Designing a minibinder against a Bacillaceae DUF3006 protein

The target was a DUF3006 domain-containing protein from Bacillaceae, possibly a single domain of a longer chain. Its binding site spanned a group of strands and loops and a helical stretch rich in lysine.

Target sequence: MRGILDRFEDQDKAVILIEDEKEEVIIPASDLPEGSKVNTYFKMEKQDGTYRIISIDESATEEEAQKTSDLMAKLRAKKGNGSKFKK

Starting binder, 89 residues: QQQQQQILEELKRFFRALRRRFIRGSVLFYDAFRYLEEELQEGFSIGGVIEFLKEFYELLLEQLGEEPPEGKEIKKEFKKFLKKIKKKQ

Predicted complex (target, then binder):
């Protein structure tokens, strides 16, 4: 299953959203793999009712970042097409 | 006035609701919020925010397809946002 790092709370906690479960998992930020940041995707597993991070899903992270960059460029181009909105 | 702060709070709620339900596209929701936050600081109007969200909504439906309930849930959240913004005027 897949999770995404949503945000950091209380200076030392990470909130991870679990795909299609509508669940949040809170873990210590120190338990995150090296290189984790907001919008990092993880490969995850559930063992004994507990969610665990297996590894960073680097291909998913890169794929979603590229898709987002492309889509945001389209949205910005629509707004910039007529003007730069009142500078 | 405090209207811009209220709009920002409602935008946070809107995009967080989408991120919780749709991990695919979650990065897009994050980046769209940051863009609108910056635009509000530069004097972007409420009408401009609404226009951006309409374009965003149409693009999002294109990406997800017309799969219920995803399309219905997004539409529901968008309508909630619009209703709250119009009532706070």
């Amino acid at each position: 299953m897949r999770g995404i790092l949503d945000r950091f709370e209380d200076q030392d906690k990470a909130v991870i959203l679990i795909e299609d479960e509508k669940e949040e998992v809170i873990i210590p930020a120190s338990d995150l793999p090296e290189g984790s940041k907001v919008n990092t995707y993880f490969k995850m597993e559930k063992q004994d009712g507990t969610y665990r991070i297996i590894s960073i899903d680097e291909s998913a992270t890169e794929e979603e970042a590229q898709k987002t960059s492309d889509l945001m460029a389209k949205l910005r181009a629509k707004k910039g097409n007529g003007s730069k909105f009142k500078k | 006035q405090q209207q811009q702060q209220q709009i920002l709070e409602e935008l946070k709620r809107f995009f967080r609701a989408l991120r919780r339900r749709f991990i695919r596209g979650s990065v897009l929701f994050y980046d769209a919020f940051r863009y609108l936050e910056e635009e509000l600081q530069e004097g972007f109007s409420i009408g401009g925010v609404i226009e951006f969200l309409k374009e965003f909504y149409e693009l999002l439906l294109e990406q997800l397809g017309e799969e219920p309930p995803e399309g219905k849930e997004i539409k529901k959240e968008f309508k909630k946002f619009l209703k709250k913004i119009k009532k706070k005027q």

On the strands, the target presented Ile4, Leu17 and Tyr41 near the polar Asp6 and Asn39. Its helical stretch offered Thr68, Leu71, Met72 and Leu75, bordered by Lys74, Arg76, Lys78 and Lys79. The binder's first helix and following loop faced the strands, its third helix faced the helical stretch, and its second helix reached both.

Every structure here was predicted, and the binding outcomes were computed from those structures rather than measured. Each variant carried substitutions in the binder and was compared with the parent sequence, the best design up to that point.

Changing glycine 25 to glutamine, in the loop after the first helix, gave a better predicted binder. Glycine had only grazed the target's Tyr41 and Glu64, and glutamine made no lasting contact. The benefit may have been indirect, through a less flexible loop, since neighboring Arg24 gained a salt bridge to the target's Glu19. This variant became the parent sequence.

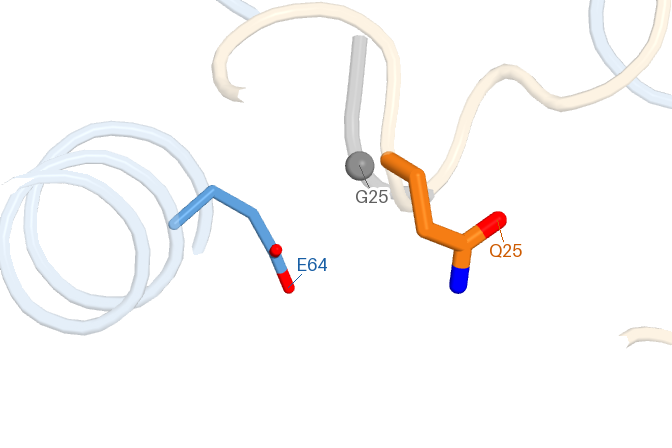
Glycine 25 to glutamine near the target's Glu64, with the old residue in gray, the new one in orange and the target in blue. These views use one predicted model apiece and draw its polar contacts as dashes; the text follows the consensus of the predictions, so the two can differ.

Valine 27 to proline, paired with leucine 59 to isoleucine, left predicted affinity about the same. In the second helix, proline gave up valine's packing against the target's Asn39, Tyr41 and Thr68 and met Glu64 instead. In the third, isoleucine traded the target's Leu71 for Lys78. Neither was kept.

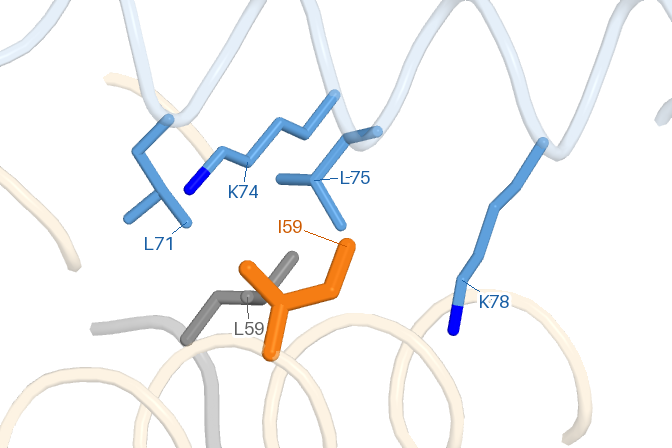
Leucine 59 to isoleucine beside the target's Leu71, Lys74, Leu75 and Lys78.

With leucine 28 to phenylalanine and phenylalanine 52 to isoleucine, predicted affinity increased. Phe28 kept leucine's contacts with the target's Thr68, Leu71 and Met72, including a backbone hydrogen bond to Thr68, and its broader ring may have covered this nonpolar patch more fully. Ile52, in the third helix, lost the target's Leu75 but held Phe85. Both were carried forward, though their contributions could not be separated.

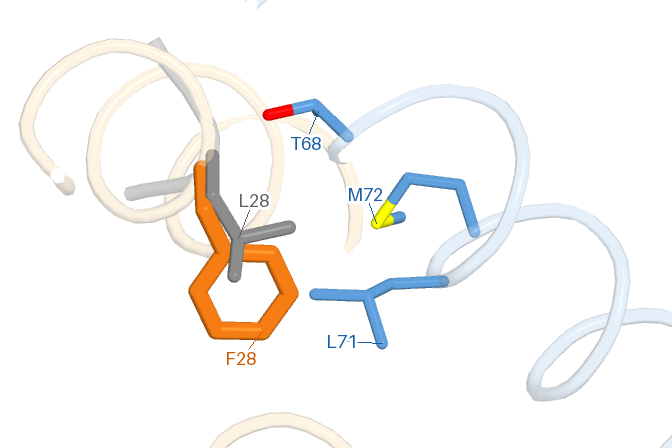
Leucine 28 to phenylalanine against the target's Thr68, Leu71 and Met72.

Glutamate 51 to glutamine made little difference to predicted binding. The third-helix glutamate had brushed Lys84 and Phe85 in the target's tail, and glutamine settled against Phe85. That contact apparently added little, and the parent sequence stood.

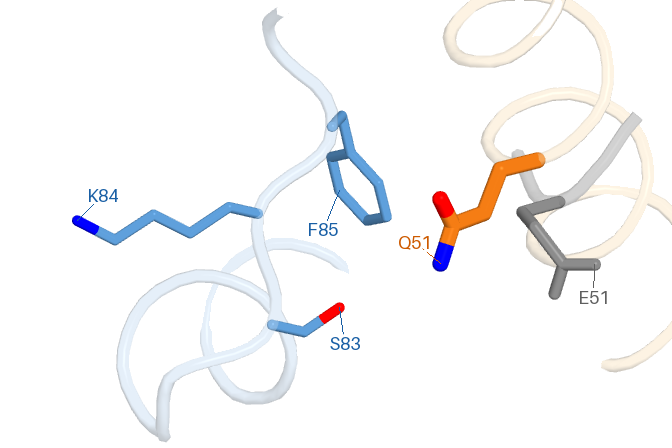
Glutamate 51 to glutamine near the target's Ser83, Lys84 and Phe85.

On its own, leucine 59 to isoleucine produced a poorer predicted binder and was set aside. The side chain stayed on the target's Leu75 but moved from Lys74 to Lys78, while the binder's Glu55 lost touch with Leu75. Isoleucine branches closer to the backbone, which may have fitted less well among these neighbors.

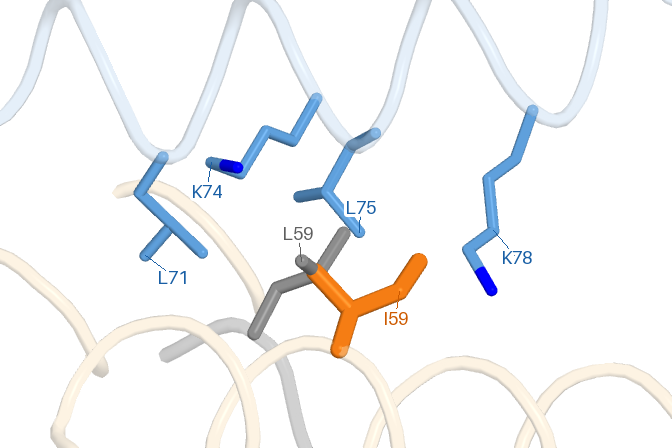
Leucine 59 to isoleucine with the target's Leu71, Lys74, Leu75 and Lys78.

Arginine 19 to tryptophan, arginine 24 to alanine and glutamine 63 to serine together lowered predicted affinity sharply. Arg19, in the first helix, had formed a salt bridge with the target's Asp6 and a hydrogen bond with Asn39. Arg24 had paired with the target's Glu19, and Gln63 had rested on its Lys67 and Leu71. The rejected variant could not be placed reliably on the target, so its new contacts were unknown.

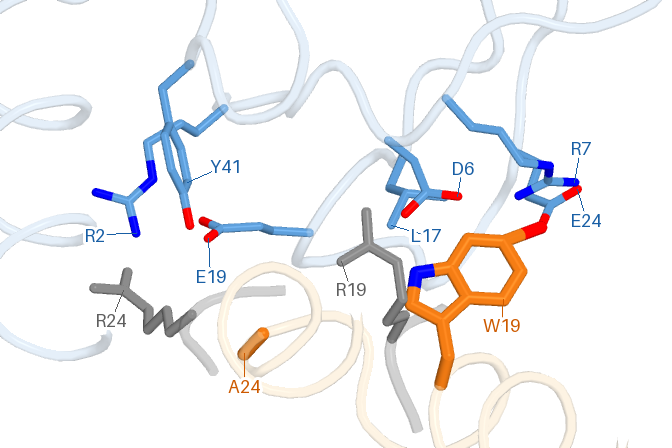
Arginine 19 to tryptophan and arginine 24 to alanine near the target's Asp6, Arg7, Leu17 and Glu19.

Combining arginine 19 to serine, isoleucine 23 to valine and isoleucine 52 to aspartate gave a far poorer predicted binder. Serine was too short to keep the bonds to the target's Asp6 and Asn39. In the loop, Val23 retained the target's Leu17 and Glu19 but lost Arg2, Ile4 and Tyr41. Asp52 exchanged packing on the target's Phe85 for salt bridges to Lys79 and Lys84, which did not rescue the variant. All three were discarded.

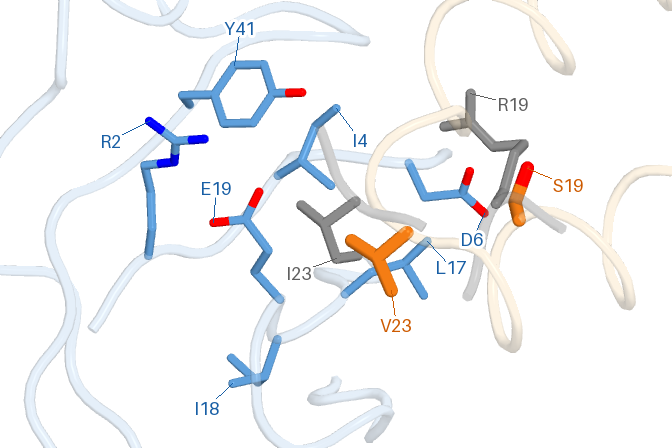
Isoleucine 23 to valine and arginine 19 to serine beside the target's Ile4, Asp6, Leu17 and Tyr41.

Leucine 59 to phenylalanine was expected to hurt binding. The ring added the target's Leu71 and Lys78 to leucine's contacts, but the binder's Gln63 lost its hydrogen bond to the backbone of the target's Lys67. The extra bulk may have displaced its neighbors, and leucine stayed.

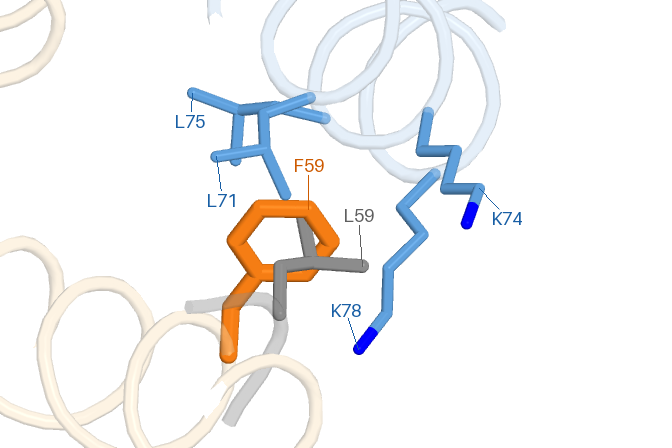
Leucine 59 to phenylalanine among the target's Leu71, Lys74, Leu75 and Lys78.

Predicted affinity decreased with isoleucine 23 to aspartate, serine 26 to glutamine and valine 27 to isoleucine. Gln26 reached the target's Ile4, and Ile27 extended to its Glu64 and Ala65. Asp23, however, left the target's Ile4, Leu17 and Tyr41 and sat near the like-charged Asp20, albeit with a salt bridge to Lys22. Losing that nonpolar packing was a plausible cost, and the set was dropped.

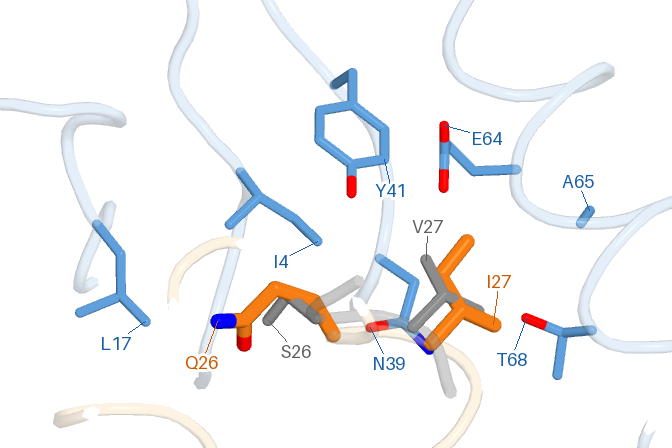
Valine 27 to isoleucine and serine 26 to glutamine with the target's Ile4, Tyr41, Glu64 and Thr68.

A variant with isoleucine 23 to threonine, glutamate 51 to arginine and glutamate 55 to isoleucine was a much poorer predicted binder. Thr23, like valine, held only the target's Leu17 and Glu19. Arg51 found no stable partner, and Ile55 packed against the target's helix but forfeited salt bridges to Lys78 and Lys84. The binder also became more positive opposite a lysine-rich surface, a possible further penalty. None was retained.

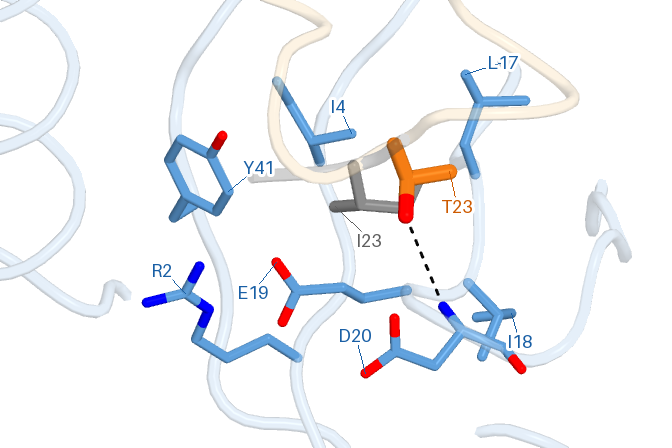
Isoleucine 23 to threonine near the target's Ile4, Leu17, Glu19 and Tyr41.

Serine 26 to alanine, glutamate 55 to asparagine and leucine 59 to isoleucine were together expected to help. Ala26, like serine, only grazed the target's Ile4, although alanine generally suits a helix better. Asn55 lost glutamate's salt bridges and touched only the target's Lys78, which now paired with the binder's Glu58. Ile59 lay against the target's Lys74, Leu75 and Lys78. Since isoleucine alone had lowered predicted affinity, the gain presumably depended on the accompanying substitutions. This became the parent sequence, even though Ile23 lost its backbone hydrogen bond to the target's Tyr41.

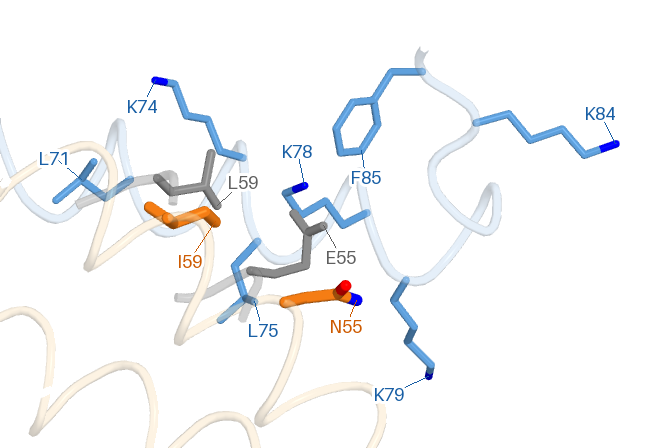
Leucine 59 to isoleucine and glutamate 55 to asparagine along the target's Lys74, Leu75 and Lys78.

Valine 27 to methionine with tyrosine 30 to serine decreased predicted affinity. Methionine kept valine's contacts and stretched to the target's Thr61, Glu64 and Ala65. Serine, though, could not replace the tyrosine ring lying on the target's Val38 and Asn39, which may have outweighed that added reach. The pair was not adopted.

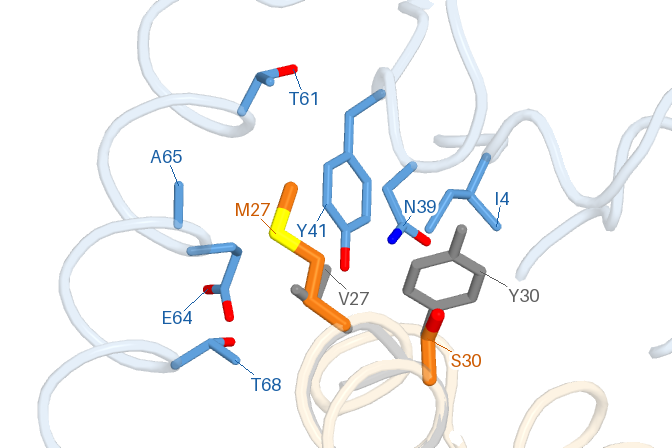
Valine 27 to methionine and tyrosine 30 to serine near the target's Asn39, Tyr41, Glu64 and Thr68.

Shortening glutamine 63 to asparagine made a poorer predicted binder. Both third-helix side chains rested on the target's Leu71, so the contacts offered no clear explanation. Glutamine was retained.

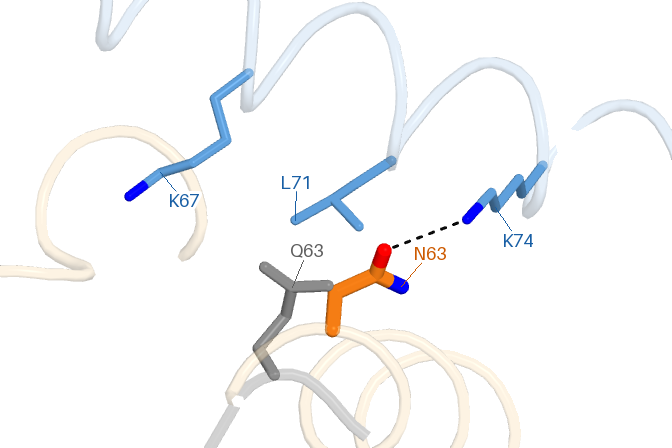
Glutamine 63 to asparagine beside the target's Lys67, Leu71 and Lys74.

Tyrosine 57 to leucine was expected to hurt binding. Neither residue made sustained contact with the target, so any effect probably came through the binder's own fold around the third helix. The parent sequence was unchanged.

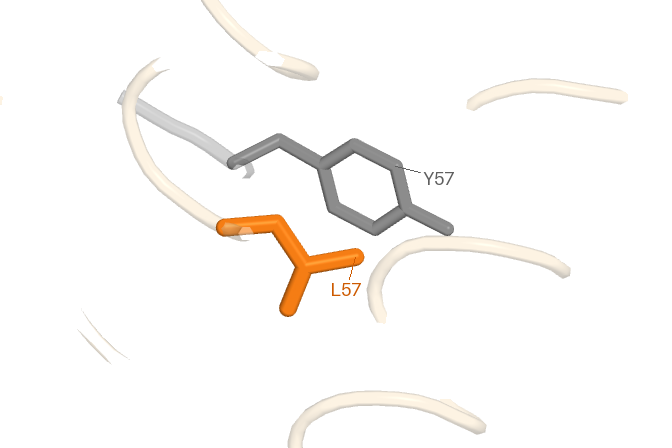
Tyrosine 57 to leucine, with no target residue close enough to show.

With alanine 26 to leucine and tyrosine 35 to tryptophan, predicted affinity fell steeply. Leu26 reached the target's Ile4 and Leu17, while the binder's Ile23 lost Leu17 and its Val27 lost Tyr41. Trp35 kept tyrosine's contacts with the target's Met72, Leu75 and Arg76 and added Lys79. The larger side chains may have crowded the interface, and both were rejected.

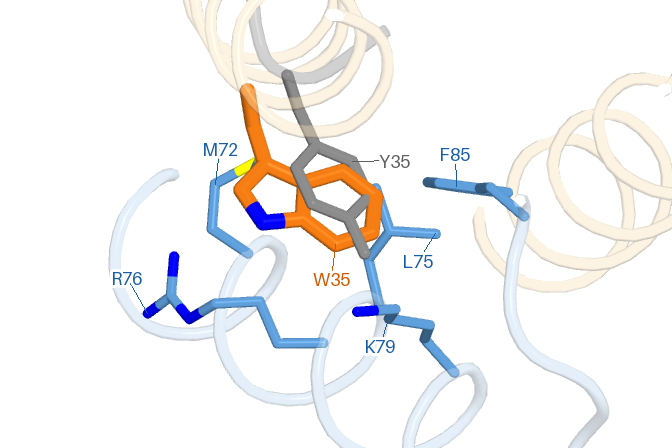
Tyrosine 35 to tryptophan against the target's Met72, Leu75, Arg76 and Lys79.

Arginine 21 to glutamine left predicted binding essentially level. Both first-helix residues only skimmed the target's Lys22, so removing the like charge apparently mattered little. The substitution was not kept.

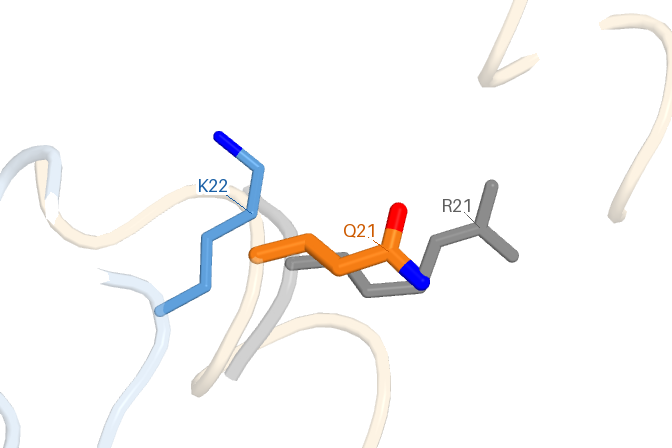
Arginine 21 to glutamine near the target's Lys22.

Arginine 24 to lysine plus glutamate 51 to leucine yielded a poorer predicted binder. Lys24, like arginine, had only glancing contact, and Leu51 gained packing on the target's Phe85. Further away, the binder's Tyr35 lost the target's Arg76, but the cause of the decline was unclear. Neither was carried forward.

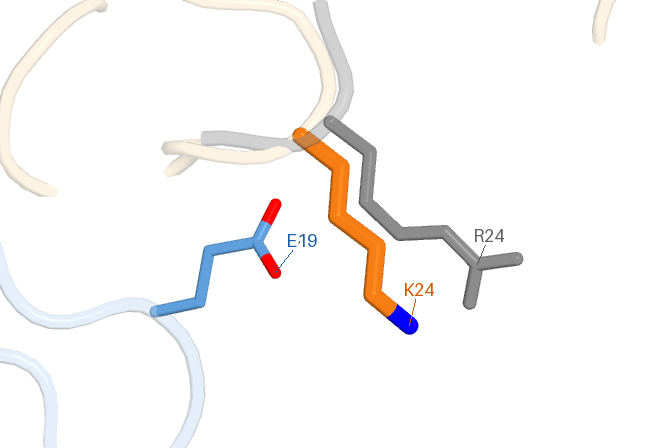
Arginine 24 to lysine near the target's Glu19.

Alanine 32 to glutamine caused a large decrease in predicted affinity. The second-helix alanine had sat just within reach of the target's Met72 and Leu75. Glutamine made no persistent contact, and the binder's Tyr35 again lost the target's Arg76. A long polar side chain may have fitted badly in this space, so alanine stayed.

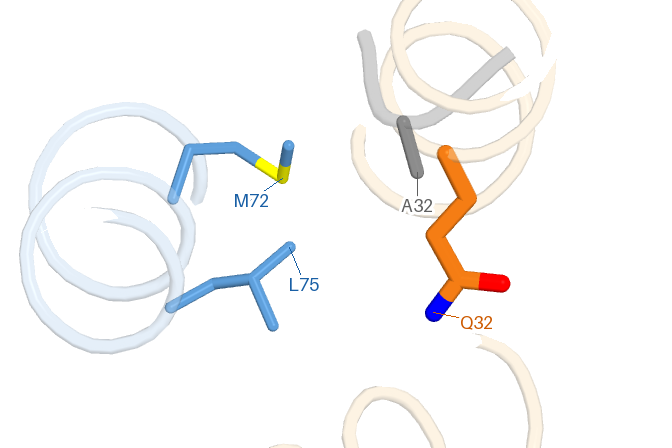
Alanine 32 to glutamine beside the target's Met72 and Leu75.

Tyrosine 35 to valine gave a far poorer predicted binder and was discarded. Tyrosine had spanned the target's Met72, Leu75 and Arg76, whereas valine reached only Met72. The ring probably provided coverage of this helix that a short side chain could not.

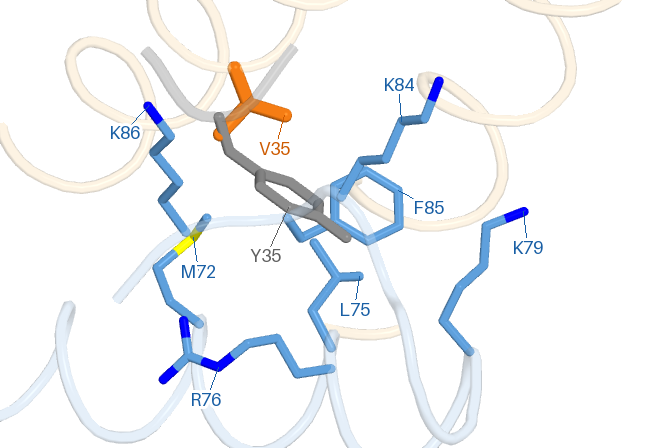
Tyrosine 35 to valine with the target's Met72, Leu75 and Arg76.

The best design overall carried Gln25, Ala26, Phe28, Ile52, Asn55 and Ile59. It was a far better predicted binder than the starting sequence, and its interface was modelled with confidence.

Final sequence: QQQQQQILEELKRFFRALRRRFIRQAVFFYDAFRYLEEELQEGFSIGGVIEILKNFYEILLEQLGEEPPEGKEIKKEFKKFLKKIKKKQ

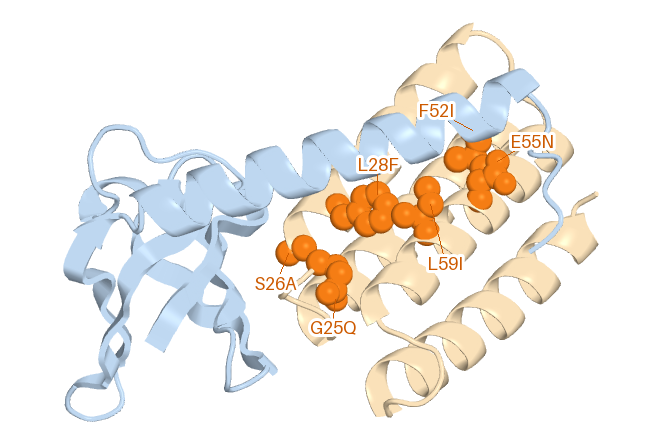
The final complex, with the target in pale blue, the binder in pale orange and the substituted side chains as orange spheres.

The predictions favored well-fitted nonpolar packing along the target's Thr68, Leu71, Met72 and Leu75. The binder supplied it with aromatic rings at Phe28, Tyr35 and Phe56, a small residue at Ala32, and an aliphatic one at position 59, where the preference for leucine or isoleucine seemed to depend on other substitutions. Gln63 was favored over asparagine beside the target's Leu71, while the binder's Glu39 and Glu58 paired with the target's Lys79 and Lys78.

On the strand side, the predictions favored binder Arg19 opposite the target's Asp6, a hydrophobic Ile23 on Leu17, a compact Val27 on Tyr41 and an aromatic Tyr30 on Val38 and Asn39, although these were only changed in combinations. They argued against smaller or polar residues at binder position 23, a short side chain at 35, a long polar one at 32, and bulk added merely to reach more of the target. Positions with little direct contact, such as 25 and 57, also shifted predicted affinity, suggesting that the binder's own shape mattered too.